# Substitutions in a minibinder against LptE

The target was the LPS assembly lipoprotein LptE from Hyphomicrobiales.

Target sequence: MSLLVSACGFTPLYAPHGQDIGIVSTLASIAVQAPNDSVNRALRISLEDKLHANGLAAPQYTLVLTSALTKSDVALQQDTEVTRSNLTLRTTFNLQNLETGETEYQAKAFGIVAYNRVTSEFANIIAERDAEARVANQVAQEIHTKLAIYFERLTSQQGAS

Starting binder sequence: PHYNMAALFGDEEMAELRKALAAVERGDTEEGKRIFSALFGLDPEETNLTPESFLEFWRAIVQ

Folding the sequences together gives this model.
């Protein structure tokens, strides 16, 4: 009697990994295209690191970034030696499938950071480049998250078996 | 930190900064000022560049 109970209890030794491994592999197949100015370079490098897409030989997708960086200054000190600046980075990204030539996904991401401006030109150059790197990292994280969600949804629609 | 030199400055910018560093290290502060000011769009007459301040700037970048 108890011998028949185990017939339905076969458990695979592995969980279905194709979706997770496939999504990671797919994100790593994205070639990022961005202009070569300082903030867009920081954005591309940060995003390539998050995607694990450094050194791509044969991409399956191109991600085209179009960014707008704006700076807002507010005088914070009555002696006017310190000005707070906000950097806002707004990026539109277009995911193009290289096999089909079609844009499969388009979305926007943004980030905002602050930094202080002082009278030293050296300190201001460093502070601005640091702020650009910080805001680029915020935007890169949002883009990475949105791409991961897009491919997860796509995979769920195709392979819900 | 996640900052690396490629994220802050491009290859051409880094090449110019290395030229400025070499000039400062050999004592040619005026050449270092010219290179640095041209790179960042600054007025060399208004840029207060000393060897010490440039080396501090360089260390902040390559840190």

All structures and outcomes here came from computational prediction, and none was measured in an experiment.

## Trial 1: glutamate 46 to lysine, serine 53 to asparagine

A binder with Lys46 and Asn53 ranked better than the starting design and became the baseline for the next trial. Loop position 46 had no lasting target contact in either form, while Asn53 in helix 3 lay against target Phe122, as serine had. The contacts did not explain the gain.

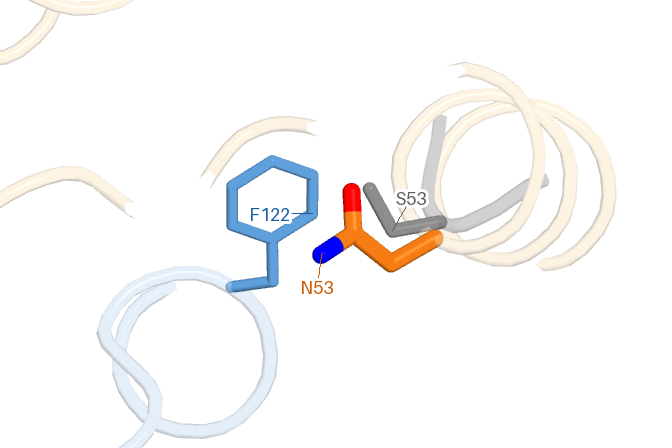
Serine 53 to asparagine beside target Phe122, with the old side chain gray, the new one orange and target residues blue. Each close-up shows one of several predicted models, with close polar atoms joined by dashes; the text counts only contacts that most of the models share.

## Trial 2: asparagine 48 to glutamate, leucine 49 to methionine

Introducing Glu48 and Met49 was predicted to be advantageous, and both loop substitutions were kept. Position 48 still only grazed target Phe122, and position 49 still packed against it. Flexible methionine may have fitted the ring better, although its effect was not isolated.

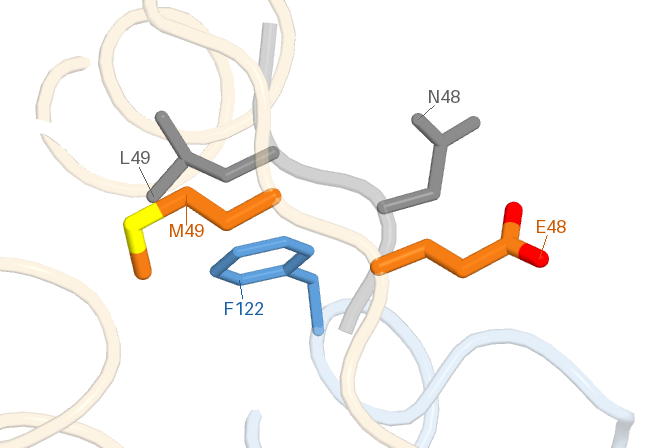
Leucine 49 to methionine and asparagine 48 to glutamate, with target Phe122.

## Trial 3: methionine 5 to leucine, valine 62 to glutamine

With Leu5 and Gln62 the design ranked worse, so the baseline stood. Position 5, in the N-terminal loop, shifted from target Ile126 to Asp130, while position 62 in helix 3 remained without a stable contact. Trading a hydrophobic partner for a charged one may have been costly in this version of the loop.

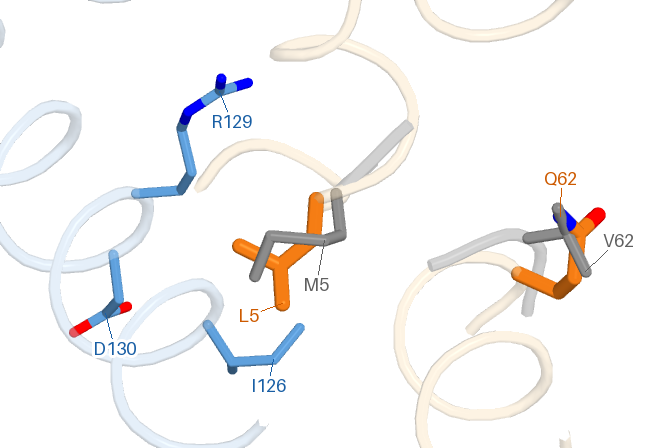
Methionine 5 to leucine and valine 62 to glutamine, with target Ile126, Arg129 and Asp130.

## Trial 4: leucine 42 to valine, glutamate 48 to proline

The variant carrying Val42 and Pro48 was expected to be a weaker binder and was dropped. Both loop positions retained their contacts, 42 with target Glu121 and 48 marginally with target Phe122. Valine's shorter reach or proline's constrained backbone could have mattered, but the contacts revealed no cause.

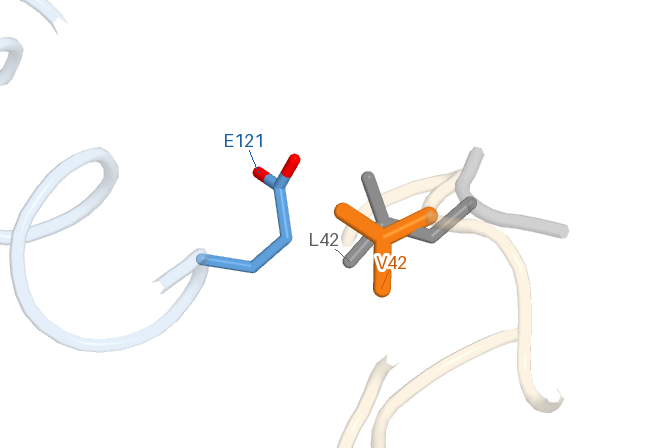
Leucine 42 to valine beside target Glu121.

## Trial 5: alanine 7 to glutamate, phenylalanine 9 to glutamine

Glu7 with Gln9 ranked far worse and was discarded. In the baseline loop, Ala7 brushed target Arg41 and Ile45, and Phe9 rested on target Ile125 and Arg129. The variant could not be placed reliably on the target, perhaps because glutamine lacked the ring's broad nonpolar face, although Glu7 may have contributed.

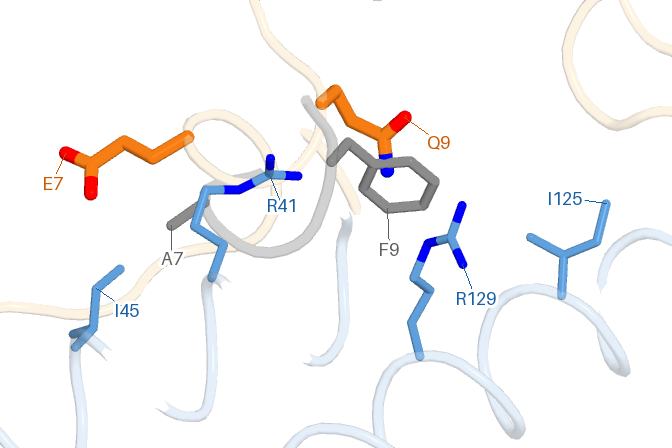
Phenylalanine 9 to glutamine and alanine 7 to glutamate, with target Arg41, Ile45, Ile125 and Arg129.

## Trial 6: leucine 8 to phenylalanine, phenylalanine 36 to arginine

Phe8 and Arg36 together were predicted to be severely damaging and were not kept. Leu8 had packed against target Ala42, Arg129 and Ala133, and Phe36 in helix 2 against target Phe122 and Ile125. No dependable arrangement emerged afterwards. Extra bulk at 8 or a charge against the hydrophobic patch could have been responsible.

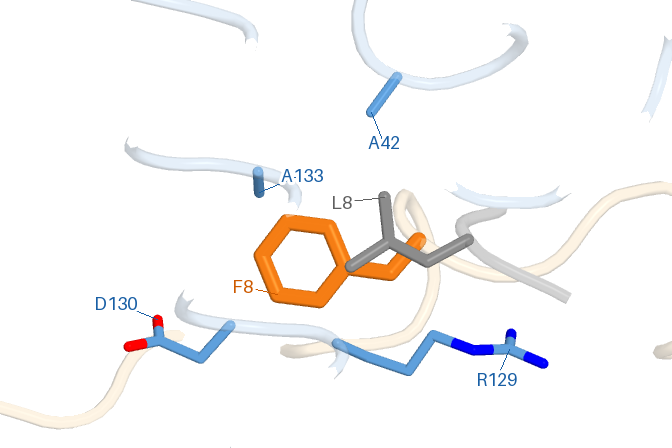
Leucine 8 to phenylalanine among target Ala42, Arg129, Asp130 and Ala133.

## Trial 7: proline 1 to tyrosine, leucine 8 to lysine

The design with Tyr1 and Lys8 ranked worse, leaving the baseline unchanged. Position 1 skimmed target Asp49 in both forms. Lys8 preserved the backbone hydrogen bonds to target Arg41 and Arg129 and added a salt bridge to Asp130, but lost contact with target Ala42. Leucine's nonpolar fit may have been worth more than the charge pair.

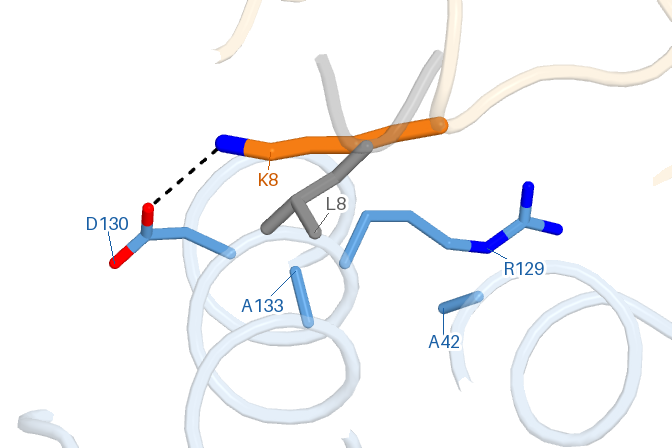
Leucine 8 to lysine among target Ala42, Arg129, Asp130 and Ala133.

## Trial 8: leucine 8 to aspartate, glutamate 13 to aspartate

With aspartate at both positions, the design ranked far worse and was set aside. Glu13 in helix 1 had formed salt bridges with target Arg41 and Arg129, which also bonded to the binder's Leu8 backbone. The variant's placement was uncertain. Aspartate plausibly offered too little nonpolar surface at 8, too little reach at 13, or both.

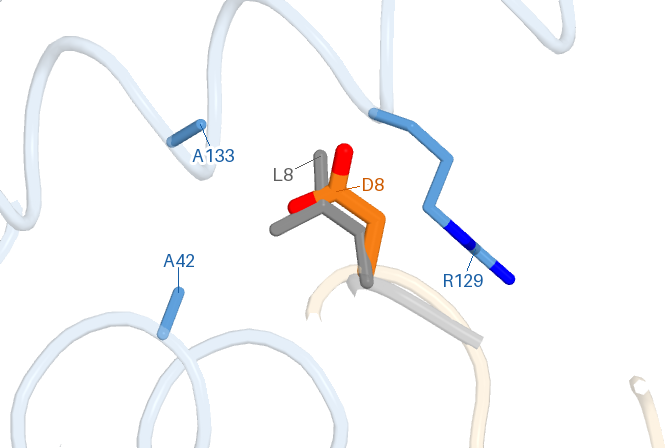
Leucine 8 to aspartate, with target Ala42, Arg129 and Ala133.

## Trial 9: phenylalanine 9 to aspartate, phenylalanine 40 to valine

A much weaker binder was expected from Asp9 and Val40, and neither was retained. Phe9 and the helix 2 residue Phe40 had both met target Ile125, with Phe9 also covering target Arg129. The complex was no longer predicted with confidence, suggesting that an acid near the arginine could not compensate for removing both rings.

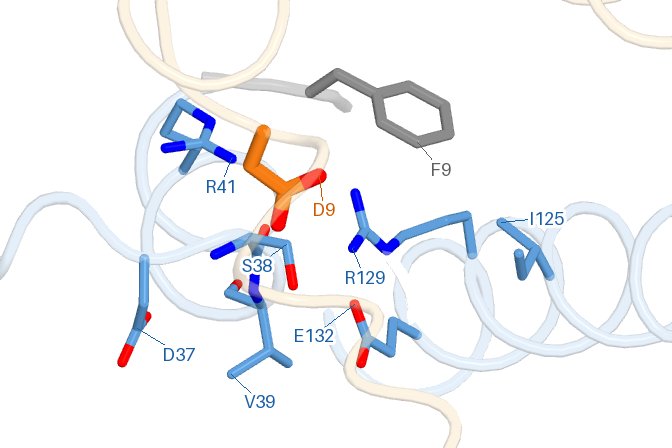
Phenylalanine 9 to aspartate, overlaid on the earlier design's pose, with target residues including Arg41, Ile125 and Arg129.

## Trial 10: asparagine 4 to proline, valine 62 to glutamine

Pro4 with Gln62 ranked better, and both entered the baseline. Neither position held a consistent target contact before or after. Any benefit was presumably indirect, for example through proline stiffening the N-terminal loop.

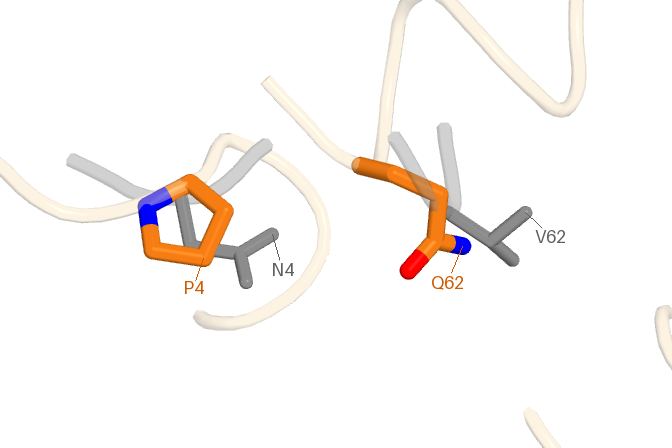
Asparagine 4 to proline and valine 62 to glutamine, with no target residue near enough to show.

## Trial 11: methionine 5 to leucine

Leu5 was predicted to be advantageous and was adopted. It kept methionine's contacts with target Arg129 and Asp130 and gave up Ile126, which did not itself explain the gain. This design differed from the lower-ranked one in trial 3 only by Pro4, so proline may have shaped the loop to suit leucine.

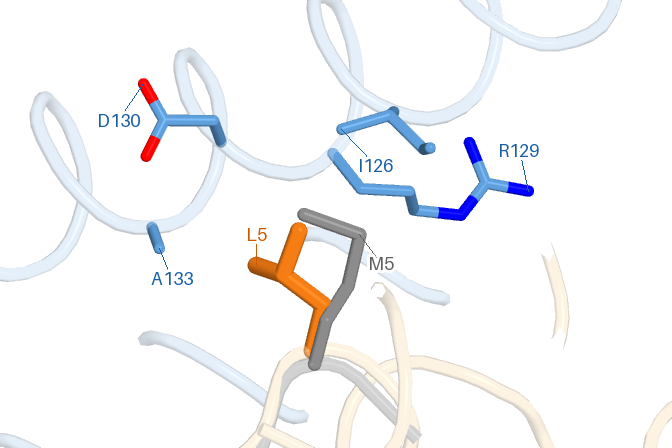
Methionine 5 to leucine, with target Ile126, Arg129, Asp130 and Ala133.

## Trial 12: asparagine 53 to serine, isoleucine 61 to phenylalanine

The helix 3 pair Ser53 and Phe61 ranked far worse and was rejected. Asn53 had contacted target Phe122, and Ile61 had just reached target Ile126, but the variant had no reliable bound position. Because serine had been accommodated in the starting design, the bulkier Phe61 was the likelier, though unproven, cause.

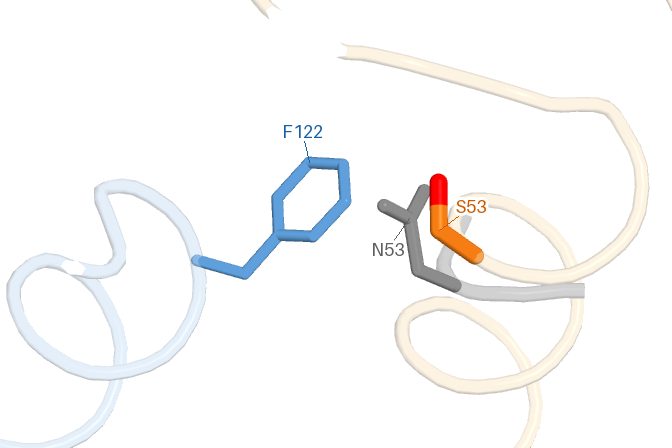
Asparagine 53 to serine beside target Phe122.

## Trial 13: glycine 32 to alanine

Ala32 was predicted to be tolerated, ranking about level with the baseline, and was not carried forward. This helix 2 position had no persistent target contact with or without the added methyl group.

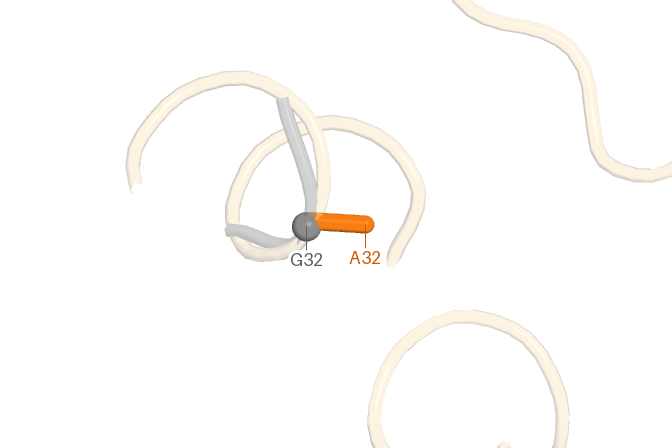
Glycine 32 to alanine, with no target residue close enough to draw.

## Trial 14: leucine 5 to alanine, phenylalanine 36 to methionine

Combining Ala5 and Met36 was predicted to be highly damaging, and the baseline stayed. Alanine lost leucine's contacts with target Arg129 and Asp130, while methionine held target Phe122 but not Ile125. New contacts elsewhere, including a hydrogen bond from binder Tyr3 to target Asp49, apparently did not offset the reduced packing.

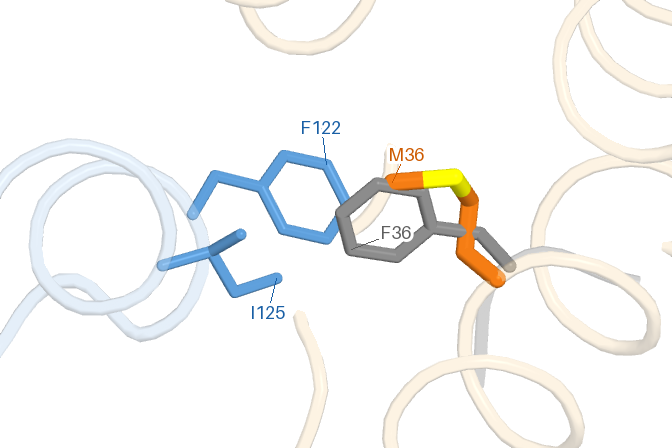
Phenylalanine 36 to methionine, with target Phe122 and Ile125.

## Trial 15: alanine 7 to arginine, threonine 47 to valine

The design with Arg7 and Val47 was expected to be a stronger binder and became the baseline. Arginine packed against target Ile45, which alanine had only grazed, probably using its long aliphatic stem. Valine engaged target Phe122, where the more polar threonine had made no steady contact. Either loop substitution could have produced the gain, which came despite binder Pro1 leaving target Asp49.

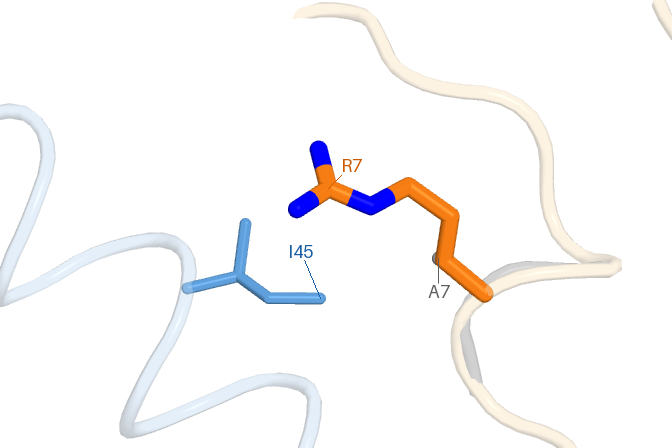
Alanine 7 to arginine beside target Ile45.

## Trial 16: phenylalanine 9 to histidine

His9 alone ranked far worse and was not kept. It still lay against target Arg129, but binder Glu13 switched its salt bridge from target Arg41 to Arg129. Binder Leu5 also lost target Asp130, and binder Val47 lost target Phe122. The smaller, more polar ring seemed to unsettle the wider interface.

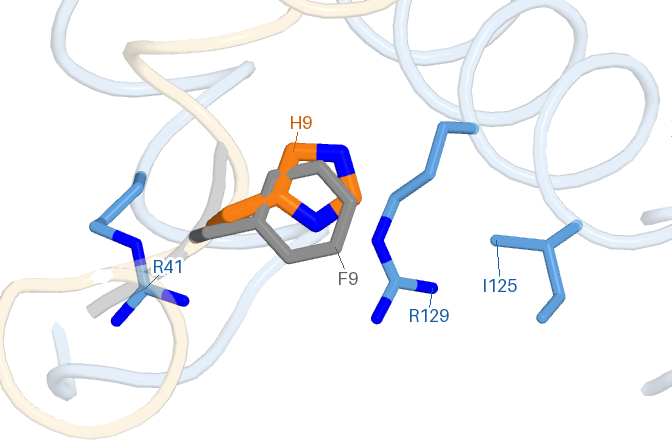
Phenylalanine 9 to histidine, with target Arg41, Ile125 and Arg129.

## Trial 17: tyrosine 3 to glutamine, glutamate 48 to isoleucine

Gln3 with Ile48 was predicted to be strongly damaging and was dropped. Tyr3 had rested on target Ile45, whereas glutamine merely brushed target Asp49. Position 48 stayed at the edge of target Phe122. Binder Leu5 and Val47 lost target Arg129 and Phe122, respectively, suggesting that the tyrosine had helped seat the binder.

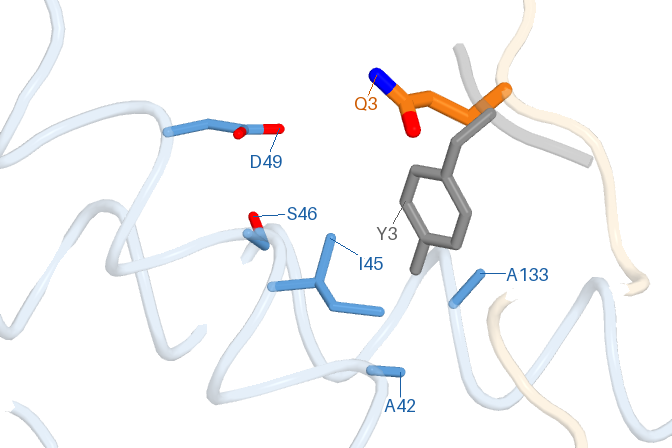
Tyrosine 3 to glutamine, with target residues including Ile45 and Asp49.

## Trial 18: tyrosine 3 to glutamate, arginine 7 to tyrosine

The variant with Glu3 and Tyr7 ranked far worse, and the baseline remained. Tyr7 maintained arginine's contact with target Ile45, but Glu3 found no stable partner, and binder Leu5 left target Arg129 and Asp130. Despite added contacts from binder Leu8, Phe9 and Glu13, a ring at 7 apparently could not replace the one at 3.

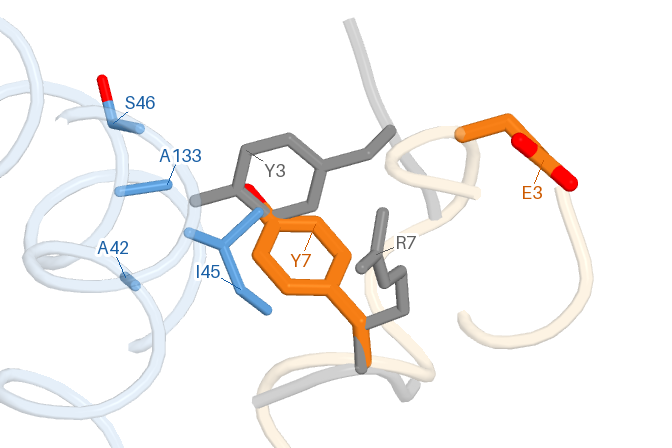
Arginine 7 to tyrosine and tyrosine 3 to glutamate, with target Ala42, Ile45, Ser46 and Ala133.

## The final design and what the predictions favored

The design from trial 15 was the best overall, ranking far better than the start, with a confidently predicted interface.

Final binder sequence: PHYPLARLFGDEEMAELRKALAAVERGDTEEGKRIFSALFGLDPEKVEMTPENFLEFWRAIQQ

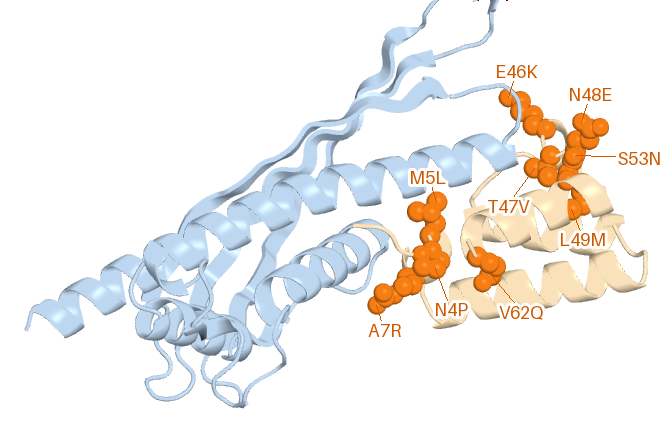
The final complex, with the target pale blue, the binder pale orange and side chains differing from the start as orange spheres.

The predictions favored hydrophobic cover for target Phe122, Ile125 and Ile126. Binder Phe36, Phe40 and Phe57 supplied aromatic rings, supported by Val47, Met49, Ala60 and the polar Asn53, while Leu42 met target Glu121.

In the binder's N-terminal loop, they favored substantial nonpolar surface: Tyr3 and Arg7 against target Ile45, and Leu5, Leu8 and Phe9 around target Arg129. The binder's Leu8 backbone and acidic Glu13 provided polar links to target Arg41. Phe9 had the clearest individual support, and Leu5 was favored when Pro4 preceded it.

The predictions argued against trading binder Tyr3 or Phe9 for smaller polar residues, placing charge or extra bulk at 8, shrinking positions 5, 13 or 42, removing the rings at 36 and 40, and enlarging 61. Most of these warnings came from paired substitutions and were therefore less certain for any single position.